# Reading substitutions in a minibinder against a Pseudonocardia protein

The starting design is an 85-residue minibinder that lays two strands and a helix against its target, a CobQ/CobB/MinD/ParA nucleotide binding domain-containing protein from Pseudonocardia.

Target sequence: MRLTVGHLKGGTGKTTTAVHLALGLARQGRTLLVDADPDQDGALAWSQEAADWPADRCIVIEAADRHLARQLRPMLIDYAHVVIDVGPKNPNLLTQAMSLSEHLVVPLRPTGADLAAVERVFELAAEADALSPLTAALLLVDVDSRWKSAGEARAWAEQQEIPTMTAHVRHLIEFAVSRGTAPEDLGDYETVLSELIEES

Starting design: MEIMGSVRFLAFDEEEGRRKIFTLRVIVDAETGEVVRFLYSDDDDDDDDVDELRRRIADDVDLEEIMALALREARFKLEDFRRAQ

Here is the predicted structure of the unmutated complex.
């Protein structure tokens, strides 16, 4: 599986999503996790901090060059799975990562969502899909079902014809404190991963 | 003049018995395009020869793949530099 996790806004749960999905894929085959954030250490720093990181199954590199697709493409054949965690505010880097991928996952917090930024991401995804098959979908993260915001976000996405995953990631402490860990039980990300695999 | 490509990556350091972030660098001569040398560092250490790194880290990471990645970055930087002339 070739997967991009990205958004044009920061603070949307991208790195948490990318790390959990990469750890899940690494159970099934040799996985490359690409930290594609030119301005900050994210997934790479996370993997060093994690005591039980499966370094033999999940290889982690930092790559955020403006020529990302040309840089990475020659090495991808050596991996069963690739997860590219794209830093915020970089549409060129996101476009290049999508060109290497079969899936785009766009994490979105229902509260305070920037809907114009979401529309821009899906415009870029539609352009990428025209060149090479790409399945793009929203993943609602930080969801509390007691709050109207999750239902409102899904309704908005449906009205705009923006694909949204059936799975979501709940507003739970275990995800808030997961940074720098390599959990074996991925929680809600188990369901997210199962949905992505079924769509492959 | 010299151009540098660089890749940061996670590897198991067999000498220290733990995972570390390493930086692999390649230096390319901007006029000839030829590789001058490959270097590595960890944390705040001085750069050292990549041949030491090859002996130091577990073979989980394909070091030749990382070297090729760094070299591609350096060569793209060289292309950009030449275009700006």
């Amino acid at each position: 599986m070739r997967l991009t996790v990205g958004h044009l806004k920061g603070g949307t749960g991208k790195t948490t999503t990318a790390v959990h999905l990469a750890l899940g894929l690494a159970r099934q085959g040799r996985t490359l996790l690409v930290d594609a954030d030119p301005d900050q250490d994210g997934a790479l720093a996370w993997s060093q901090e994690a005591a039980d990181w499966p370094a033999d199954r999940c290889i982690v590199i930092e790559a955020a060059d403006r020529h990302l697709a040309r840089q990475l493409r020659p090495m991808l054949i050596d991996y069963a799975h690739v997860v590219i965690d794209v830093g915020p505010k970089n549409p060129n880097l996101l476009t290049q990562a999508m060109s290497l991928s079969e899936h785009l996952v766009v994490p979105l917090r229902p509260t305070g969502a920037d809907l114009a930024a979401v529309e821009r991401v899906f415009e870029l995804a539609a352009e990428a899909d025209a060149l090479s098959p790409l399945t793009a979908a929203l993943l609602l993260v930080d969801v509390d079902s007691r709050w109207k915001s999750a239902g409102e976000a899904r309704a908005w996405a449906e009205q705009q014809e923006i694909p949204t995953m059936t799975a979501h990631v709940r507003h739970l402490i275990e995800f808030a404190v997961s940074r720098g860990t390599a959990p074996e039980d991925l929680g809600d990300y188990e369901t997210v991963l199962s949905e992505l695999i079924e769509e492959s | 003049m010299e151009i540098m490509g660089s890749v940061r990556f996670l590897a198991f350091d067999e000498e220290e018995g733990r995972r570390k972030i390493f930086t692999l660098r390649v230096i390319v001569d901007a006029e000839t395009g030829e590789v001058v040398r490959f270097l590595y560092s960890d944390d705040d250490d001085d750069d050292d020869d990549v041949d030491e790194l090859r002996r130091r880290i577990a073979d989980d990471v394909d070091l030749e793949e990382i070297m090729a990645l760094a070299l591609r970055e350096a060569r793209f930087k060289l292309e950009d530099f030449r275009r700006a002339q």

The binder's first strand pairs with the backbone of target Val60 and Glu62, while its second strand reaches target Gln48 and Trp53. Its second helix runs along the target from Asp65 to Tyr79. All structures and binding outcomes here are computed, not measured.

Substitutions always refer to the binder. Each mutant is compared with the parent sequence, the best design up to that point.

## 1. I66V and R72K

Are I66V and R72K likely to make the binder stickier?

Result: No, likely far less sticky. In the parent's helix, Ile66 only grazes target Ile61, while Arg72 hydrogen-bonds to the backbone of target Gln71 and rests against Pro74. The mutant cannot be placed reliably, so its contacts offer no explanation.

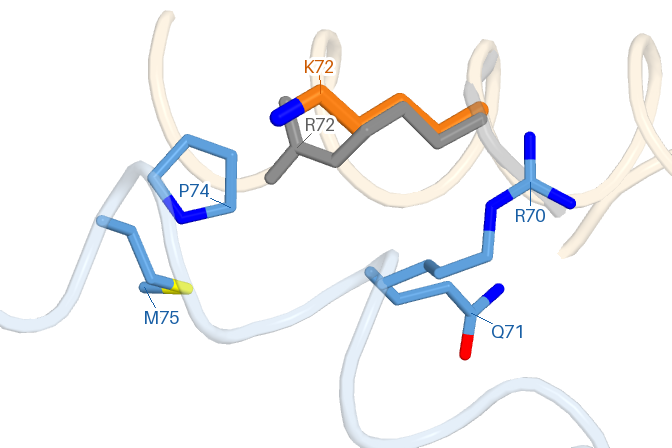
R72K beside target Gln71 and Pro74, with the old side chain gray, the new one orange and target residues blue. Each close-up shows one of several predicted models, with close polar atoms joined by dashes; a bond that most other predictions lack is treated as absent in the text.

## 2. L69S and R72V

Would dropping the L69S, R72V mutant mean missing a better binder?

Result: No, predicted binding declines sharply. Binder Leu69 lies against target Gln71 and Met75; serine still touches Met75 and hydrogen-bonds to Gln71. Binder Val72 touches target Gln71 but loses the backbone bond and Pro74. Two shorter side chains probably cover this target helix less well.

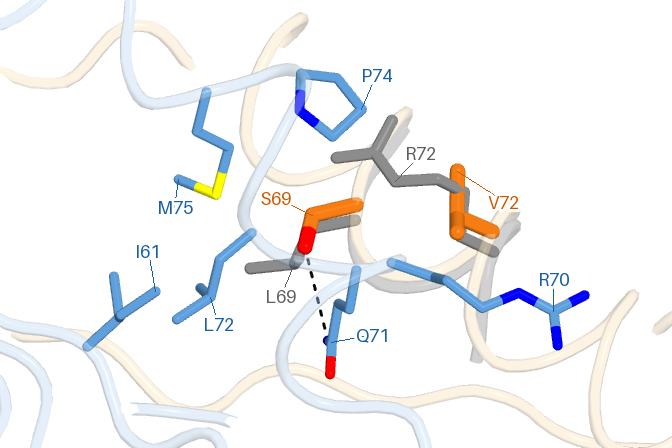
L69S and R72V near target Gln71, Pro74 and Met75.

## 3. E65K and R72W

Does the E65K, R72W mutant bind more tightly or more loosely than the parent sequence?

Result: Far more loosely, by prediction. Binder Lys65 turns a like-charge pairing with target Asp78 into a salt bridge but loses Tyr79. Binder Trp72 meets target Gln71 without arginine's backbone bond, and binder Glu79 loses its bridge to target Arg70. The new charge pair apparently cannot offset these losses.

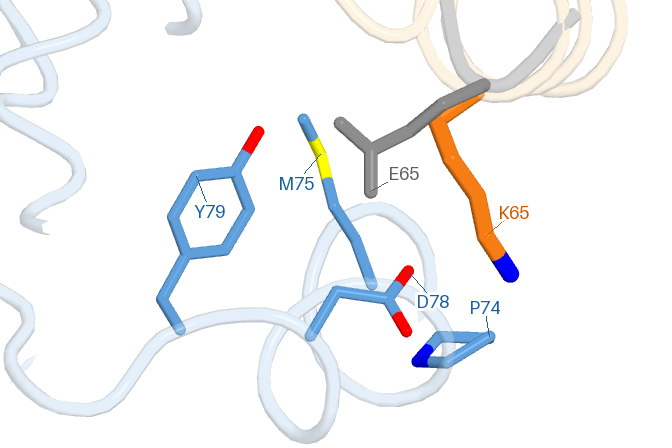
E65K near target Met75, Asp78 and Tyr79.

## 4. R19L and F76D

Is the binder improved by R19L and F76D?

Result: It appears not; modelled binding worsens greatly. In the parent, Arg19 hydrogen-bonds to the target backbone at Ala50 and Ala51, and Phe76 nestles against target His67, Arg70 and Gln71. No dependable complex emerges, and neither substitution can be blamed individually.

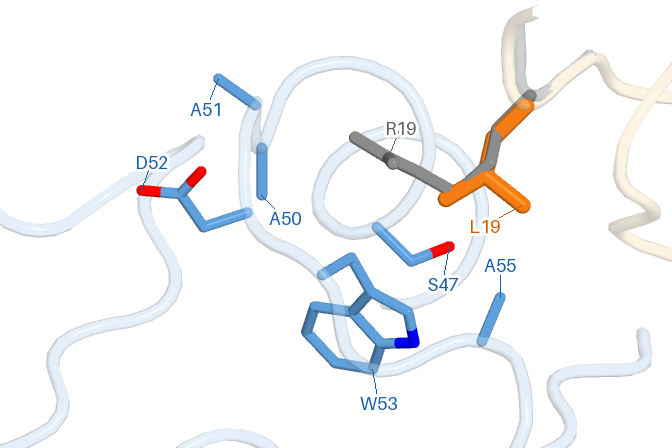
R19L, overlaid on the parent's pose, near target Ala50, Ala51 and Trp53.

## 5. R8V and L10V

Is binding diminished in the R8V, L10V mutant?

Result: Yes, predicted binding is greatly diminished. Binder Arg8 forms a salt bridge with target Glu62, and binder Leu10 sits among target Ser47, Gln48, Trp53 and Val60. The mutant's placement is uncertain. Valine suits strands, but may lack the charge and reach needed here.

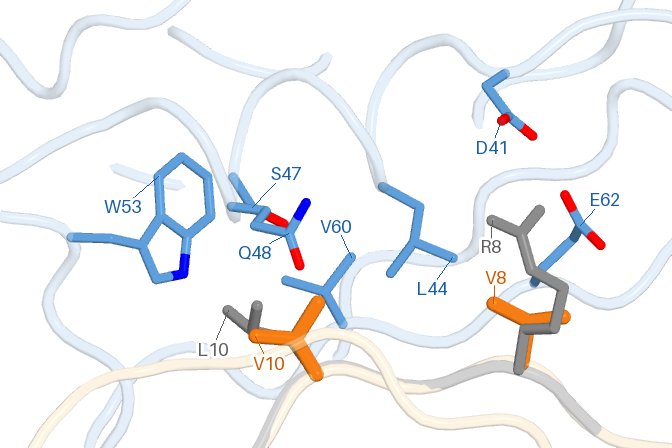
R8V and L10V, overlaid on the parent's pose, near target Trp53, Val60 and Glu62.

## 6. R8W and E65M

How do R8W and E65M alter recognition of the target?

Result: Computed recognition worsens severely, with no trustworthy binding position. Tryptophan cannot reproduce binder Arg8's salt bridge to target Glu62, and methionine is a poor replacement for binder Glu65's hydrogen bond to target Tyr79. Either could contribute.

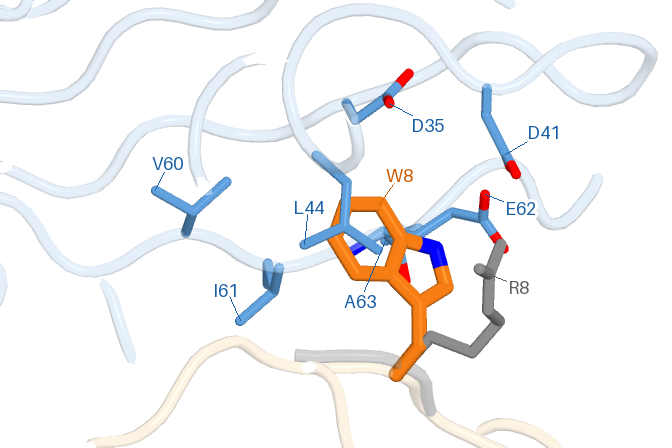
R8W, overlaid on the parent's pose, near target Leu44 and Glu62.

## 7. R19E and I21V

Are R19E and I21V likely to make the binder stickier?

Result: No, likely much less sticky. Binder Glu19 keeps only target Ala55, giving up Trp53 and the backbone bonds. Binder Val21 still touches target Leu44 and Gln48, but its backbone no longer bonds to Gln48. The second strand's hold probably loosens, and the salt bridge to target Arg70 also disappears.

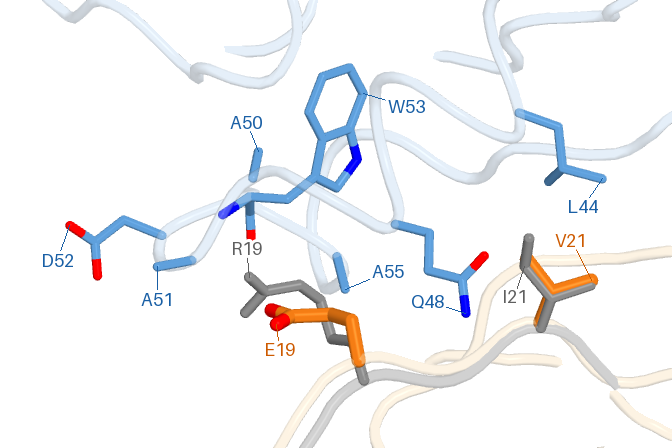
R19E and I21V near target Leu44, Gln48, Trp53 and Ala55.

## 8. L10N and D60V

Would discarding the L10N, D60V mutant mean missing a better binder?

Result: No, predicted binding falls steeply. Binder Asn10 keeps the strand pairing and hydrogen-bonds to target Ser47, but loses leucine's nonpolar contacts. In the binder's loop, Val60 loses Asp60's contacts with target Arg30 and Asp56. The new polar bonds seem poor compensation.

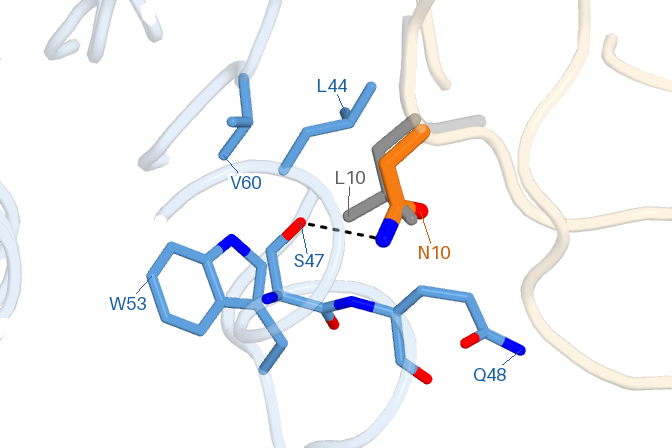
L10N near target Ser47, Trp53 and Val60.

## 9. R8P and R19K

Does the R8P, R19K mutant bind more tightly or more loosely?

Result: Much more loosely, by prediction, and without a credible docked arrangement. Proline lacks both a charge and a backbone amide hydrogen, so it may disrupt binder Arg8's salt bridge and strand pairing with target Glu62. The lysine's share is unknown.

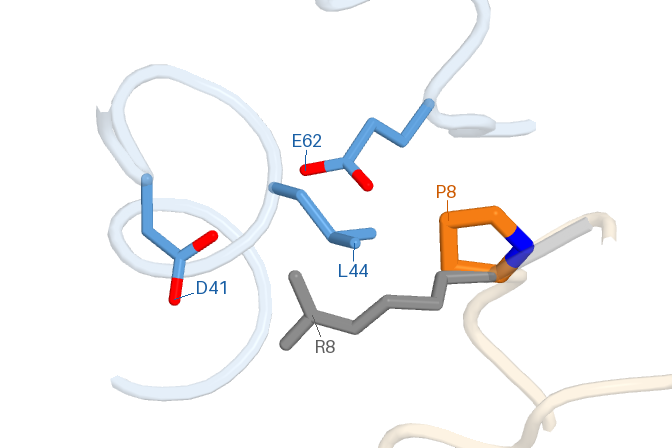
R8P, overlaid on the parent's pose, near target Asp41, Leu44 and Glu62.

## 10. D42S and E65Q

Is the binder improved by D42S and E65Q?

Result: It appears so; predicted binding improves. Binder Gln65 keeps the contacts with target Met75 and Tyr79 and now hydrogen-bonds to Asp78, where glutamate brought a like charge. Binder position 42 has no lasting target contact in either form, so relief of repulsion at 65 is the likelier, though unisolated, cause. Both substitutions join the parent sequence.

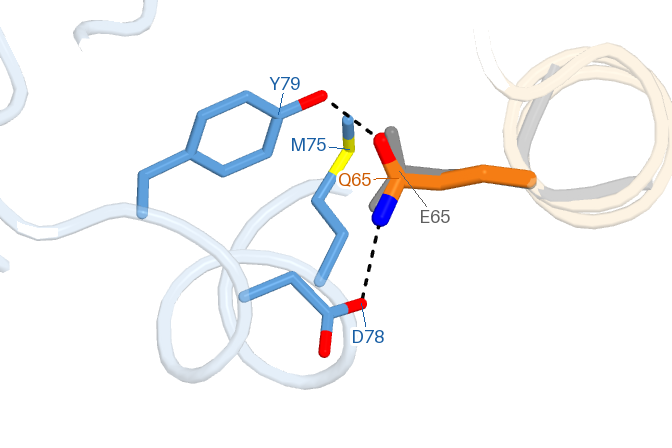
E65Q near target Met75, Asp78 and Tyr79.

## 11. F9I and D60E

Is binding diminished in the F9I, D60E mutant?

Result: Yes, modelled binding is diminished. Binder Ile9 still meets target Ile61, and binder Glu60 retains target Arg30 and Asp56. Binder Ile21 loses its backbone bond to target Gln48, but contacts at the substituted sites do not explain the decline.

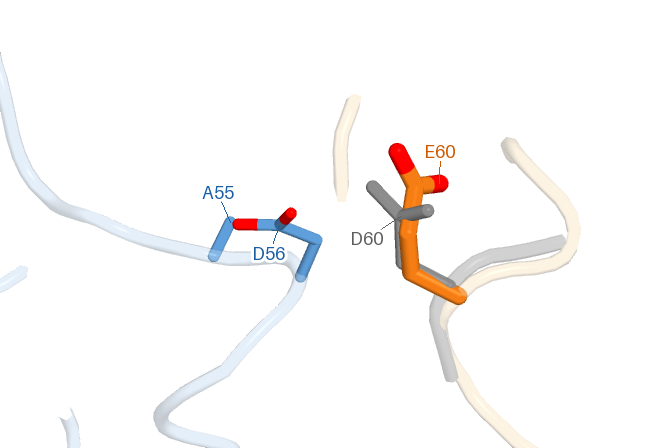
D60E near target Ala55 and Asp56.

## 12. Q65M and F76H

How do Q65M and F76H alter recognition?

Result: Predicted recognition worsens greatly. Binder Met65 keeps target Met75 but loses the hydrogen bonds to Asp78 and Tyr79. Binder His76 retains phenylalanine's contacts and adds a bond to target Asp65, which suggests that the damage lies mainly with Q65M.

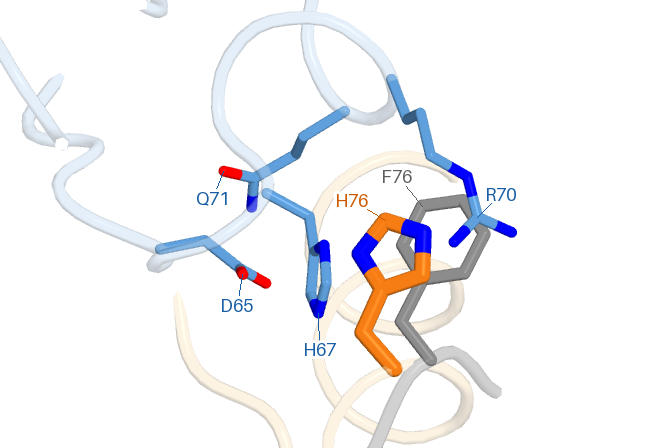
F76H near target Asp65, His67, Arg70 and Gln71.

## 13. F9I and Q65A

Are F9I and Q65A likely to make the binder stickier?

Result: No, likely far less sticky. Binder Ile9 again keeps target Ile61, but binder Ala65 loses all of glutamine's contacts, and binder Leu10 slips from target Val60. F9I fares less badly with D60E, again pointing tentatively to the value of binder Gln65.

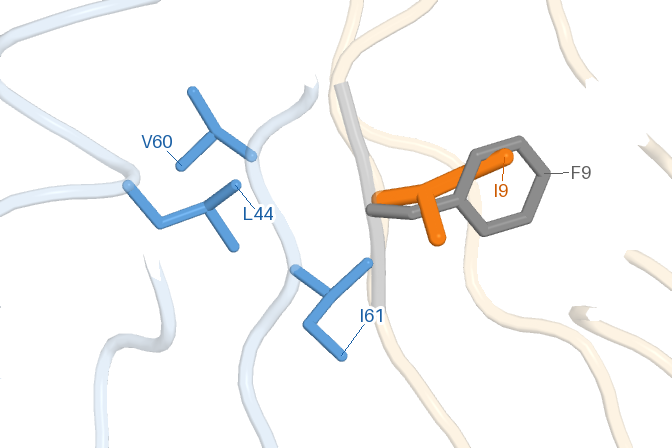
F9I near target Leu44, Val60 and Ile61.

## 14. R72N and F76A

Would leaving out the R72N, F76A mutant mean missing a better binder?

Result: No, computed binding declines sharply. Binder Asn72 preserves the bond to target Gln71's backbone but loses Pro74, and binder Ala76 no longer reaches Gln71. Contacts also shift along the binder's strands and loop, so the smaller side chains may let it settle differently.

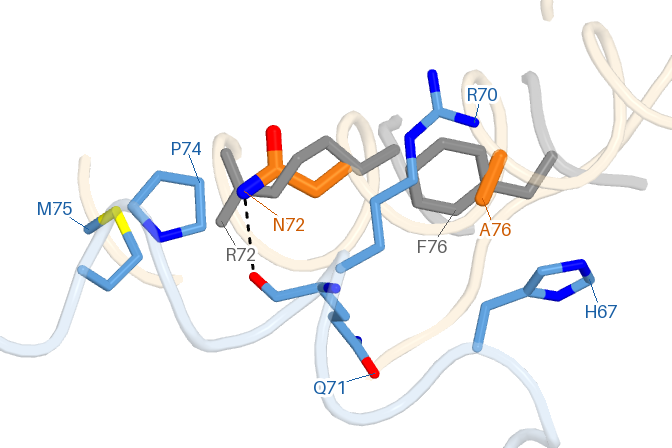
R72N and F76A near target His67, Arg70, Gln71 and Pro74.

## 15. M1G and R19L

Does the M1G, R19L mutant bind more tightly or more loosely?

Result: More tightly, by prediction. Binder Leu19 gives up the bonds to target Ala50 and Ala51 but stays against Trp53, and binder Asp60 gains target Ala55. Binder position 1 makes no persistent contact before or after. Leucine plausibly suits the tryptophan's nonpolar ring, though its effect is not isolated. Both substitutions carry forward.

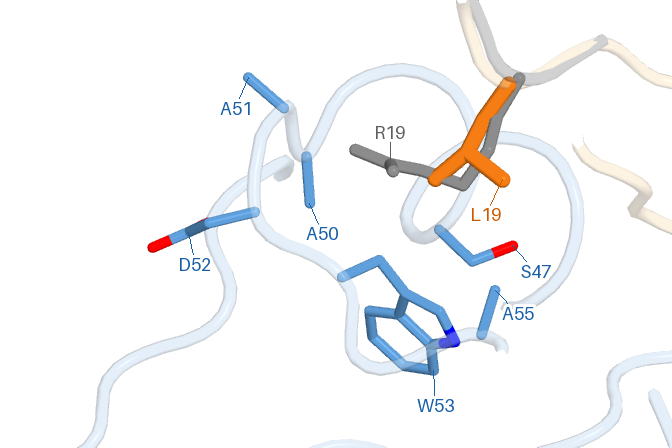
R19L near target Ala50, Ala51, Trp53 and Ala55.

## 16. E73N and F76D

Is the binder improved by E73N and F76D?

Result: It appears so; modelled binding strengthens. Binder Asn73 replaces a like-charge pairing with hydrogen bonds to target Asp65 and Gln71. Binder Asp76 forms a salt bridge with target Arg70 and a hydrogen bond with Gln71, although it lies near Asp65. Both join the parent sequence.

R19L and F76D, which fare badly together in mutant 4, now coexist. Removing binder Glu73's charge may make an acid at 76 tolerable, but other positions differ too.

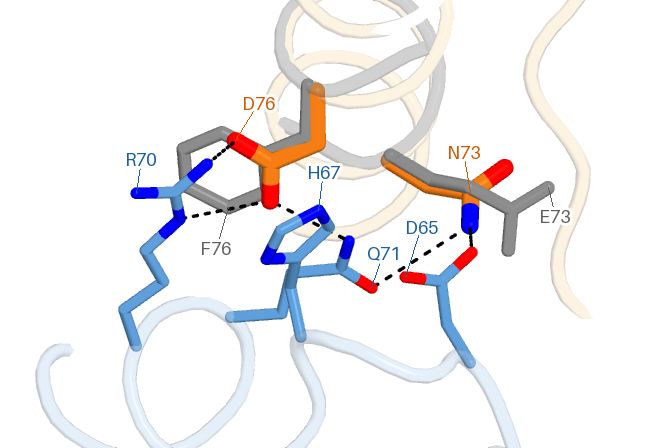
E73N and F76D near target Asp65, His67, Arg70 and Gln71.

## 17. K77N and D80E

Is binding diminished in the K77N, D80E mutant?

Result: No, predicted binding is about the same. Binder Glu80, like aspartate, forms a salt bridge with target Arg66 and a hydrogen bond with His67. Binder position 77 only brushes target Asp65 either way. The parent sequence stays.

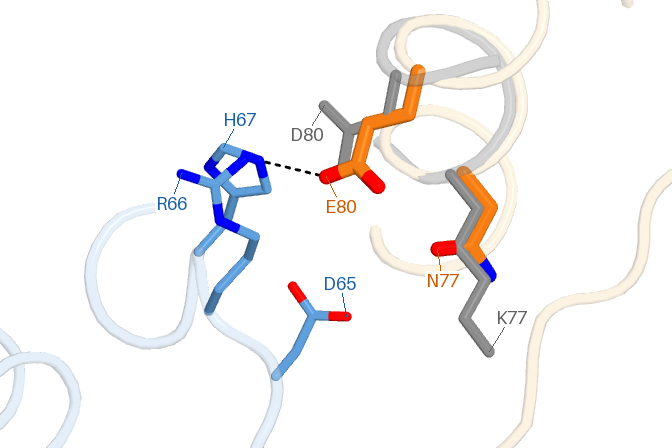
K77N and D80E near target Asp65, Arg66 and His67.

## 18. L10Y and I66L

How do L10Y and I66L alter recognition?

Result: Predicted recognition worsens greatly. Binder Tyr10 adds bonds to the target backbone at Ser47 and Gln48 and keeps the strand pairing, but no longer nestles against target Val60. Binder Ile21 loses its bond to target Gln48, while binder Leu66 remains peripheral. Tyrosine may be too bulky here.

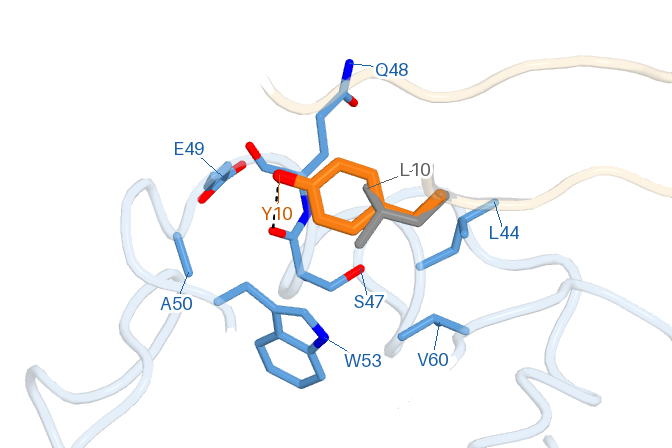
L10Y near target Ser47, Gln48, Trp53 and Val60.

## What this target wants from a binder

The best design is mutant 16, carrying M1G, R19L, D42S, E65Q, E73N and F76D. It is predicted to bind far better than the start, with a confidently modelled interface.

Final design: GEIMGSVRFLAFDEEEGRLKIFTLRVIVDAETGEVVRFLYSSDDDDDDDVDELRRRIADDVDLEQIMALALRNARDKLEDFRRAQ

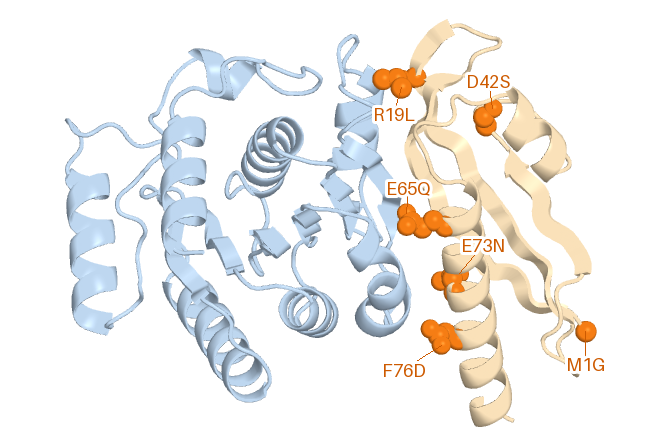
The final complex, with the target pale blue, the binder pale orange and side chains that differ from the start as orange spheres.

Because substitutions come in pairs, preferences at single positions are inferences. On the binder's strands, the predictions favor arginine at 8 against target Glu62, leucine at 10 beside target Trp53 and Val60, and nonpolar side chains at 9, 19 and 21.

On the binder's helix, they favor Leu69 against target Met75 and the long Arg72 reaching target Gln71 and Pro74. Neutral amides at 65 and 73 suit target Asp78 and Asp65, while acids at 76, 79 and 80 pair with target Arg70 and Arg66. Either acid appears to serve at 80.

The predictions disfavor replacing binder Arg8 or Arg72, putting a smaller, polar or bulkier residue at 10, and giving up the hydrogen bonds at 65. An added polar contact seems most useful when the surrounding nonpolar contacts survive.